Redesigning a minibinder against molybdopterin molybdenumtransferase

The target is molybdopterin molybdenumtransferase from an Actinomycetota bacterium, possibly just one domain of the protein. The binder is a 93-residue minibinder.

Target sequence: MIKNLFRIKIQAKAAQDYKHREGRTDFIRVVLEKTDSGYYFKPTGMQGSGILTSMAEADGLAVFPEDTSTIYKEETVDIYLLRQ

Starting binder: QSLLEKFLSLIFMSVEEVTVGDNGNFLFRFKNGDTYTLILDISDPDDAGISLESKDKTFRMPMSVEEAKEELEAAVEILKDEFGVEPSYIEYN

Computed backbone of the complex, before any changes:
Amino acid sequence: MIKNLFRIKIQAKAAQDYKHREGRTDFIRVVLEKTDSGYYFKPTGMQGSGILTSMAEADGLAVFPEDTSTIYKEETVDIYLLRQ
Amino acid sequence: QSLLEKFLSLIFMSVEEVTVGDNGNFLFRFKNGDTYTLILDISDPDDAGISLESKDKTFRMPMSVEEAKEELEAAVEILKDEFGVEPSYIEYN
């Protein structure tokens, strides 16, 4: 039996430049900040340190496309919400 | 609901079938006919994670080596409970 979960998808802007490897679609755990101009995202653990040290709960999964190596600051990315 | 369950639900339509392939890996057949292999990729600790790979595409959730192992252990239990499958071998290295 297969679990189907409905997901709310939003768009959010990158808070900084973020690099990733081309050739695969990465689902990156992120936290969201709501501002007057919309949502911004940061990968978990990116508040001045590497991603791998964060213990914070993610708000969503950001989709980093296979055909790019950098998501530039202010660029819009799809976010699938993990909390509802 | 594990993080892996949420990840799998995002990739495609519902998983149609889960089997264990000739090499002991979990095979996920999706409703659109595509087949993906679940891979624990921990050979590079700076780029560790869980991947679903077909011949054409790779979908990946990056995580630490420890997180990836924990999620895979949870996934094995879920797959056993939901689909009655147990792998004889998990590809990770």

The site on the target comprises a strand running from T25 to R29, the nearby hydrophobic residues L61, Y80 and L82, a loop bearing R21 and R24, and the N-terminal segment. At the start, binder strand 5 pairs with the target strand through backbone hydrogen bonds, while binder helix 1 lays L3, F7 and L10 across the hydrophobic surface. All structures and binding effects described here are computed predictions, however plausible, and none is measured. Each variant is made from the best design so far, called the template, and compared with it.

The binder is first altered by S51→A/L72→F, and its predicted grip on the target stays about as it was. Neither position, in strand 4 and helix 2 respectively, keeps up contact with the target before or after. Binder E82 gains a hydrogen bond to the backbone of target M1, without evident benefit. The starting design remains the template.

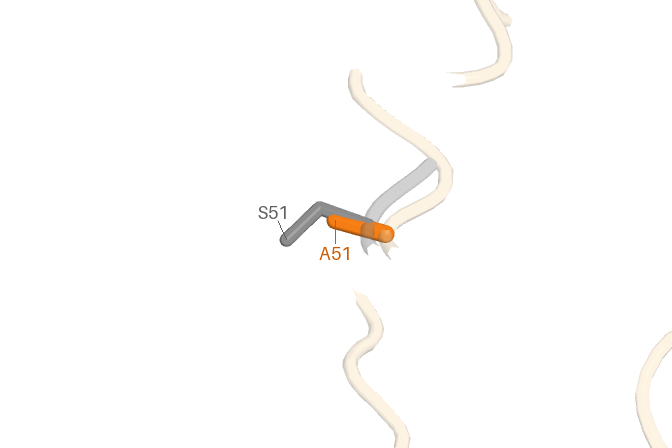
S51→A, with the old side chain gray and the new one orange; target residues, blue in close-ups, are too distant to be drawn here. Dashes in these pictures mark polar contacts in a single prediction; the discussion ignores those that don't recur across predictions.

In the K57→R/M63→I variant, predicted recognition of the target is poorer. Binder R57 forms a salt bridge with target E66 that the lysine lacks, and loop position 63 only grazes target R29 either way. Meanwhile target R21 loses its salt bridge to binder D44 and its packing against binder D47. Those losses may outweigh the new pairing, though the cause is uncertain. Both substitutions are dropped.

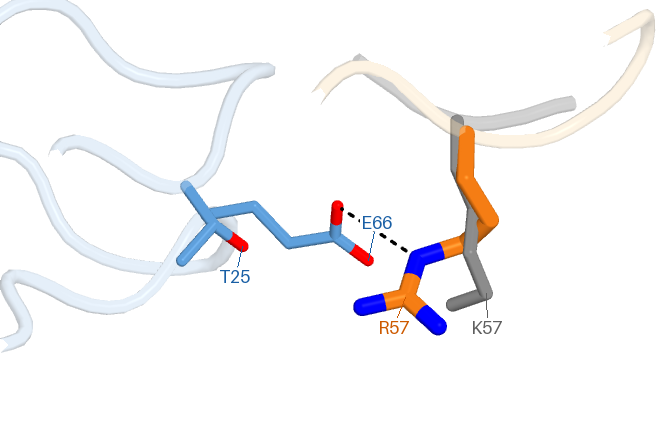
K57→R with target T25 and E66.

The thing to know about D47→Y/K57→L is that it weakens the modelled interaction. In the template, binder loop residue D47 pairs with target R21 and R24, while K57 has no lasting partner. The variant cannot be placed reliably on the target. Losing a negative charge beside the arginines is a reasonable explanation, though the substitutions are not separated. The template stands.

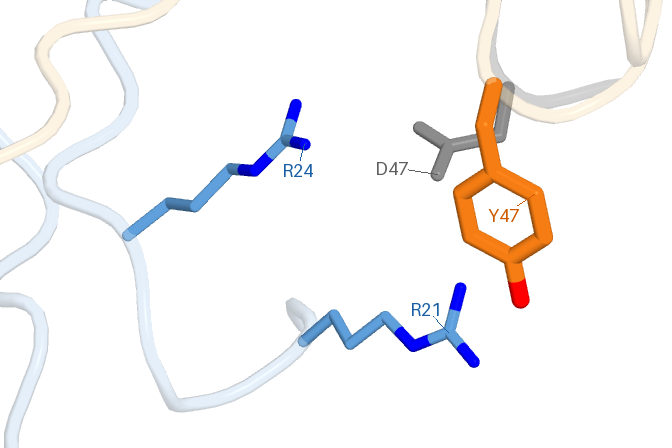
D47→Y with target R21 and R24.

Calculations indicate that F7→E/L10→S strongly disfavors complex formation. In helix 1 of the template, F7 rests on target F27, and L10 nestles among target R7, F27, L61 and Y80. No trustworthy arrangement emerges for the variant. A charged glutamate and a small polar serine probably cover this greasy surface poorly, and neither is kept.

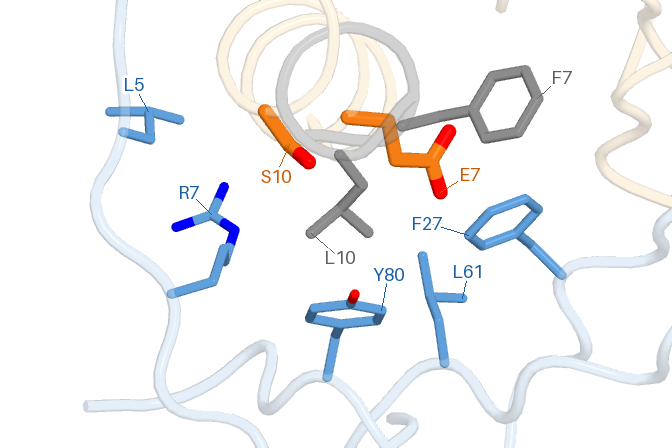
F7→E/L10→S laid onto the earlier design's pose, with target L5, R7, F27, L61 and Y80.

The interface after F7→Y/D47→K is predicted to be far less stable. Again the variant's placement is uncertain, leaving only the old contacts to reason from. Lysine would put a positive charge where the aspartate attracts target R21 and R24, and tyrosine would add a hydroxyl near target F27. Repulsion is a likely contributor. The pair is discarded.

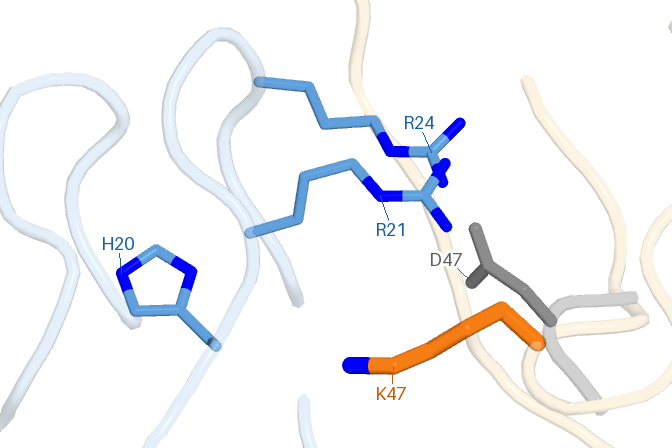
D47→K with target H20, R21 and R24.

Applied to the template, Q1→L/F83→Y is roughly neutral for computed binding. The binder's first residue trades packing against target L5 for a glancing contact with target M1, and position 83 in helix 2 skims target I2 with either ring. Target R21 again loses the D44 salt bridge and D47 packing, so those losses alone seem insufficient to explain K57→R/M63→I. The template is unchanged.

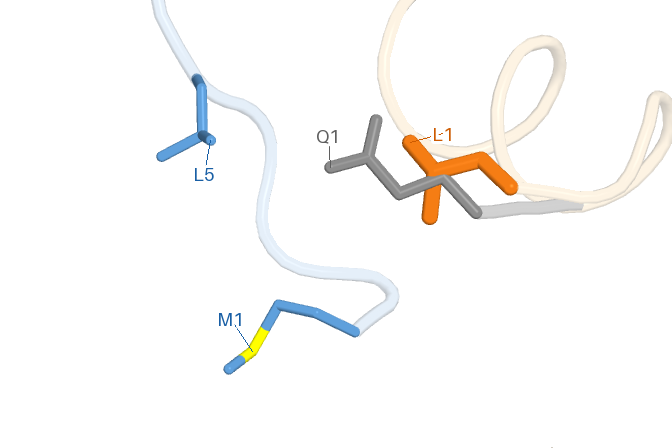
Q1→L with target M1 and L5.

The binder is altered by R60→H/M61→L, and its predicted grip tightens. Both positions lie in strand 5. Binder R60 holds a positive charge close to target R24. Histidine, mostly neutral, keeps the packing there and the backbone hydrogen bonds to target T25 and F27, and also meets target D26. At binder position 61, the methionine lies against target L61, whereas the leucine lies against target F27.

Relief of repulsion and a better hydrophobic fit could both contribute. The gain comes even though binder S9 leaves target L5 and target R21 loses the D44 salt bridge and D47 packing. This variant becomes the template.

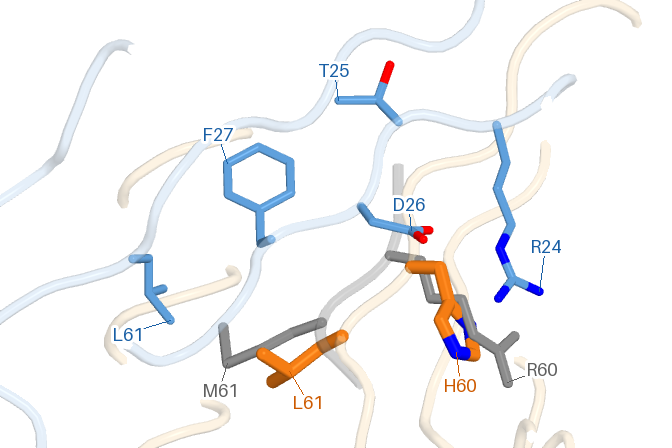
R60→H/M61→L with target R24, T25, D26, F27 and L61.

In the F7→L/F83→Y variant, modelled recognition is essentially intact. Binder L7 sits against target F27 as the phenylalanine does, suggesting that this contact does not require an aromatic ring. Binder position 83 gives up a faint contact with target M1. Neither substitution is carried forward.

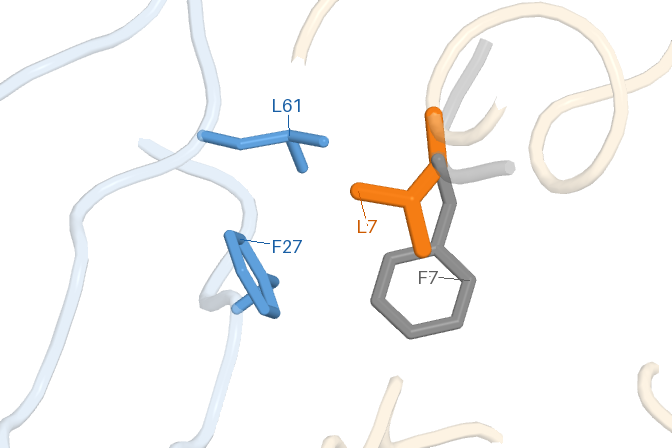
F7→L with target F27 and L61.

The predicted effect of F7→Y/L10→N is to weaken the interaction. Binder Y7 still reaches target F27. Binder L10, however, contacts target R7, L61 and Y80 and makes a backbone hydrogen bond to R7, whereas asparagine retains only Y80. New contacts from binder E5, S9 and S14 to target I2, L5 and K3 apparently do not compensate. Poorer packing at position 10 is the likelier cause, although the tyrosine may share the blame. The template stays.

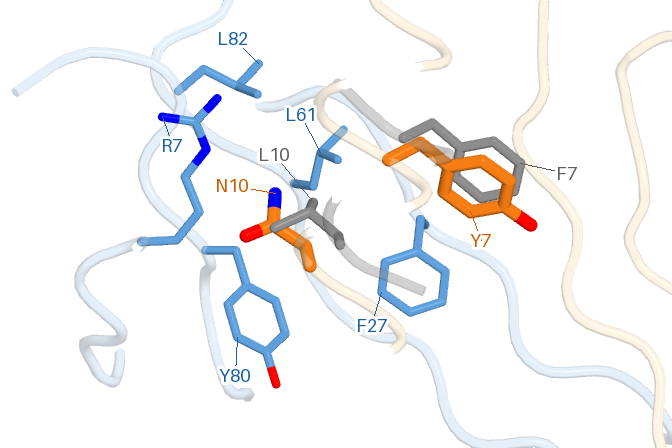
F7→Y/L10→N with target R7, F27, L61, Y80 and L82.

By calculation, L10→K/E67→R heavily disfavors complex formation. The variant has no dependable bound geometry. In the template, binder L10 occupies a largely hydrophobic patch edged by target R7, and E67 in helix 2 forms a salt bridge with target R29. Each substitution would therefore bring a positive charge toward a target arginine, and either or both could account for the drop. They are set aside.

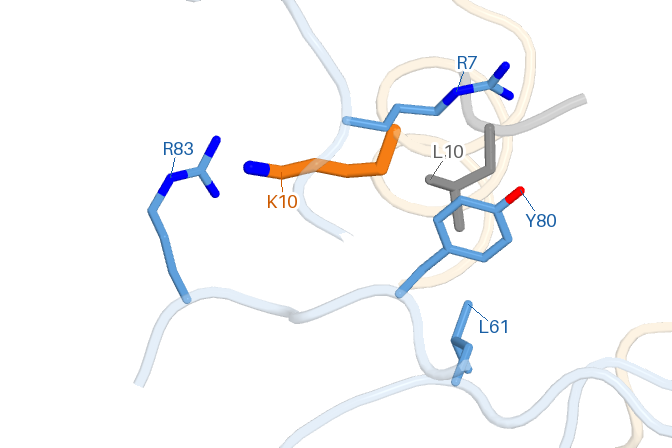
L10→K with target R7, L61, Y80 and R83.

After E5→I/F83→Y, the modelled interface is plausibly more stable. Binder E5, in helix 1, has no persistent target contact, but isoleucine settles against target I2, a natural match of branched hydrocarbon side chains. Binder Y83 loses the phenylalanine's slight touch on target M1. The contacts point to I5, as does the presence of F83→Y in earlier neutral pairs, but no variant tests it alone. Both substitutions enter the template.

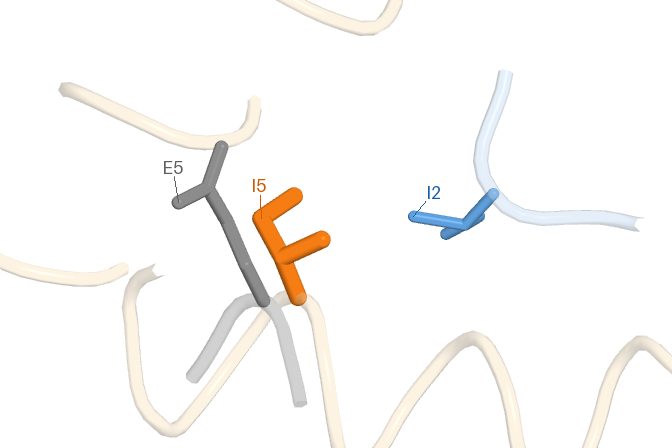
E5→I with target I2.

Applied to this template, L3→M/F59→V disfavors predicted binding. Binder M3 keeps the leucine's contacts with target R29 and L82 and adds target L61. In strand 5, binder F59 spans target T25 and F27, while the shorter valine reaches only F27. Binder I5 also comes away from target I2. Reduced coverage of the target strand may cost more than the methionine adds, and the variant is not retained.

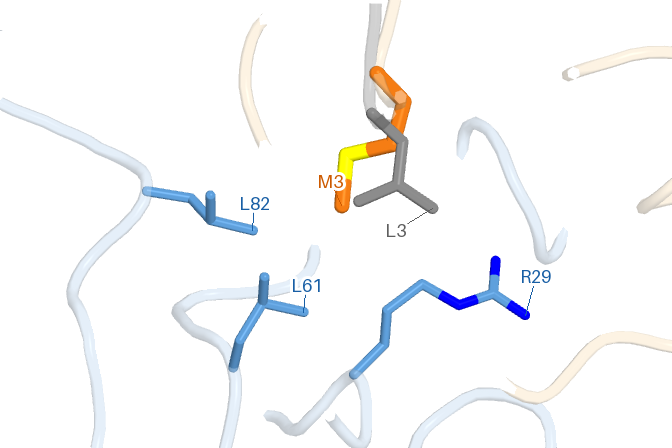
L3→M with target R29, L61 and L82.

The binder is altered by S64→H/E67→Q, leaving its expected grip much the same. Loop position 64 does not engage the target steadily with either residue. Binder Q67 only brushes target R29 where glutamate forms a salt bridge, and binder P62 loses its backbone hydrogen bond to that arginine. The salt bridge thus appears dispensable here, although removing a charge is a milder change than reversing it. The template keeps S64 and E67.

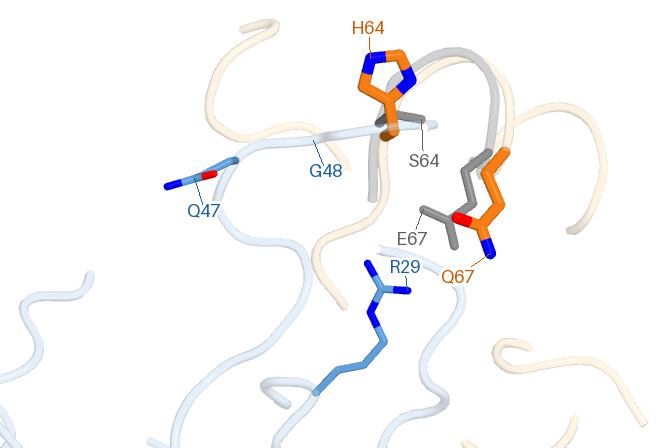
S64→H/E67→Q with target R29, Q47 and G48.

In the F12→L/M63→L variant, predicted recognition is better. The substituted residues themselves explain little: binder L12 in helix 1 has less contact with target I2 than the phenylalanine has, and loop residue L63 merely skirts target R29 and G48. Elsewhere, binder L3 gains contact with target L61, binder P62 with target Q47, and binder L79 with target I2, while binder H60 and L61 part from target D26 and F27 respectively. A small resettling of the whole interface may underlie the gain. This variant becomes the template.

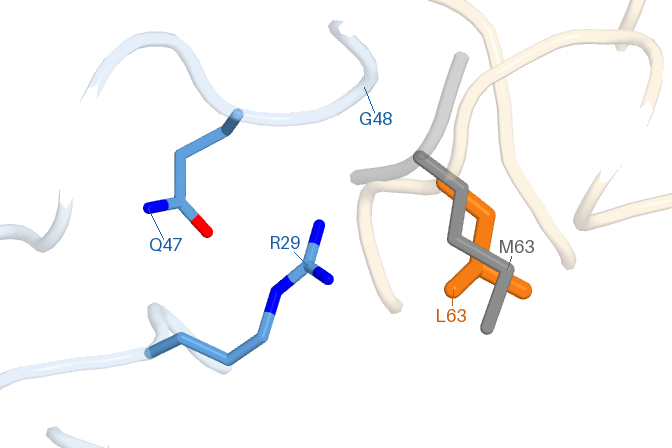
M63→L with target R29, Q47 and G48.

The thing to know about I5→M/S64→V is that it leaves the computed interaction largely alone. In the current template, binder S64 lies against target G48 and S49 and shares a backbone hydrogen bond with G48. Valine replaces this with light contact to target G50 and I51. Binder position 5 is marginal in both, with isoleucine near target L5 and methionine near target I2. The contacts do not show why the lost hydrogen bond costs so little. The template is unchanged.

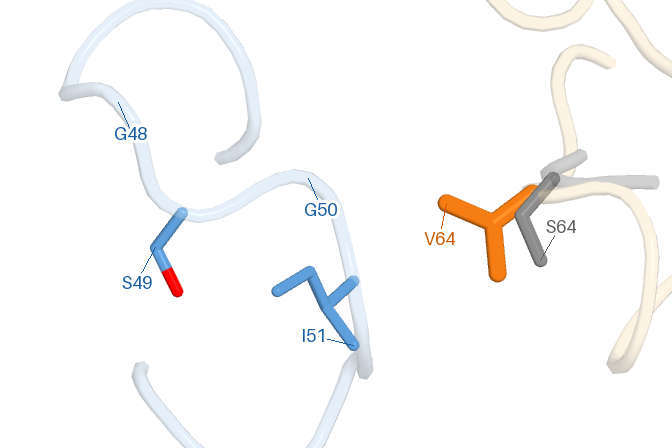
S64→V with target G48, S49, G50 and I51.

Calculations indicate that F59→Y/I78→E is about neutral toward complex formation. Binder Y59 covers target T25 and F27 just as phenylalanine does, which, beside the valine result, suggests that a large ring suits this position. Binder E78 in helix 2 makes fuller contact with target M1 than isoleucine does, with no net gain for the pair. Neither is adopted.

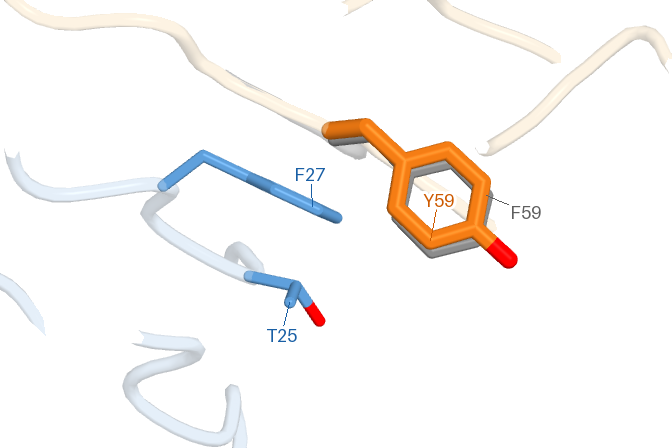
F59→Y with target T25 and F27.

The interface after L10→Q/D47→K is expected to be much less stable. Binder Q10 keeps target Y80 but loses the leucine's contacts with target R7 and F27. Binder K47 lies against target R21 and makes a backbone hydrogen bond to target R24, but the salt bridges to these arginines are gone and its charge now sits near that of R21. Binder P62 also leaves target Q47, while binder E82 gains a hydrogen bond to the backbone of target I2. Lost hydrophobic packing and charge repulsion probably combine, consistent with the earlier variants at these positions. The template stands.

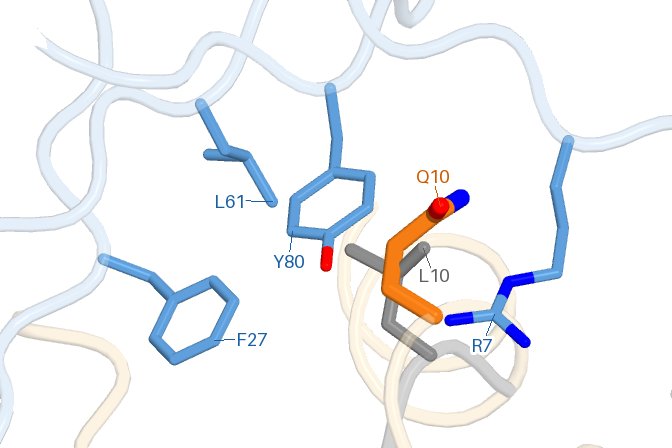
L10→Q with target R7, F27, L61 and Y80.

Applied to the template, E53→K/F59→Y is close to neutral for predicted binding. Binder position 53, in strand 4, has no sustained contact with the target in either form, which may be why reversing its charge is tolerated. Binder Y59 once more preserves the packing against target T25 and F27. The substitutions are not taken up.

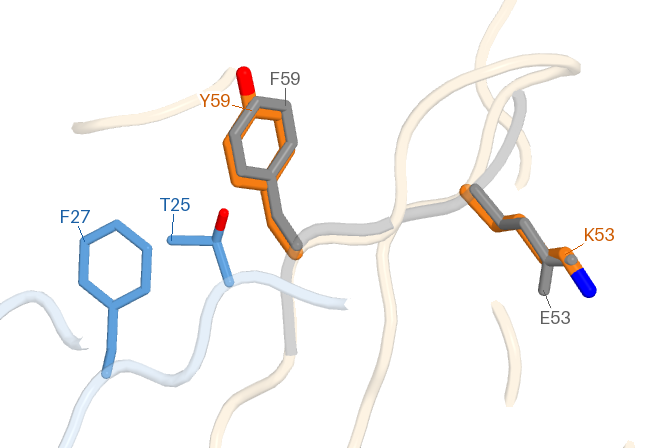
E53→K/F59→Y with target T25 and F27.

The best design overall carries E5→I/F12→L/R60→H/M61→L/M63→L/F83→Y. It is predicted to bind far better than the starting design, and its interface is modelled with confidence.

Final binder: QSLLIKFLSLILMSVEEVTVGDNGNFLFRFKNGDTYTLILDISDPDDAGISLESKDKTFHLPLSVEEAKEELEAAVEILKDEYGVEPSYIEYN

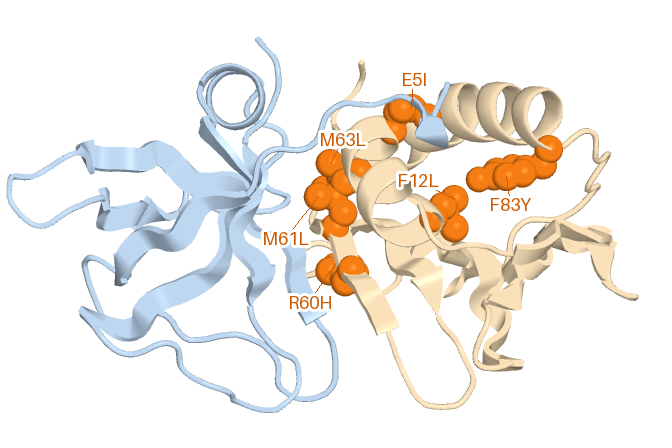
The final complex, with the target pale blue, the binder pale orange and the side chains that differ from the start as orange spheres.

The predictions favor a binder that pairs its strand 5 backbone, at positions 58 and 60, with target T25 and F27, and surrounds target F27 with hydrophobic side chains from binder positions 7, 10, 11 and 59. Phenylalanine or leucine serves at 7, and phenylalanine or tyrosine at 59. Leucine is favored at 10, where every polar or charged replacement belongs to a poorer variant, though always alongside another substitution. Binder L3 extends the packing to target R29, L61 and L82, and binder S9, L79 and E82 engage the target's N-terminus. The favored pairs of binder residues are H60 with L61, I5 with Y83, and L12 with L63, with individual contributions unresolved.

Around this hydrophobic center, the target presents arginines. The predictions favor aspartate at binder position 47, facing target R21 and R24, and a mostly neutral residue at 60, while position 67 accepts glutamate or glutamine opposite target R29. They argue against positive charges facing these arginines, against trading the hydrophobic face of helix 1 for polar residues, and, more tentatively, against a small side chain at binder position 59.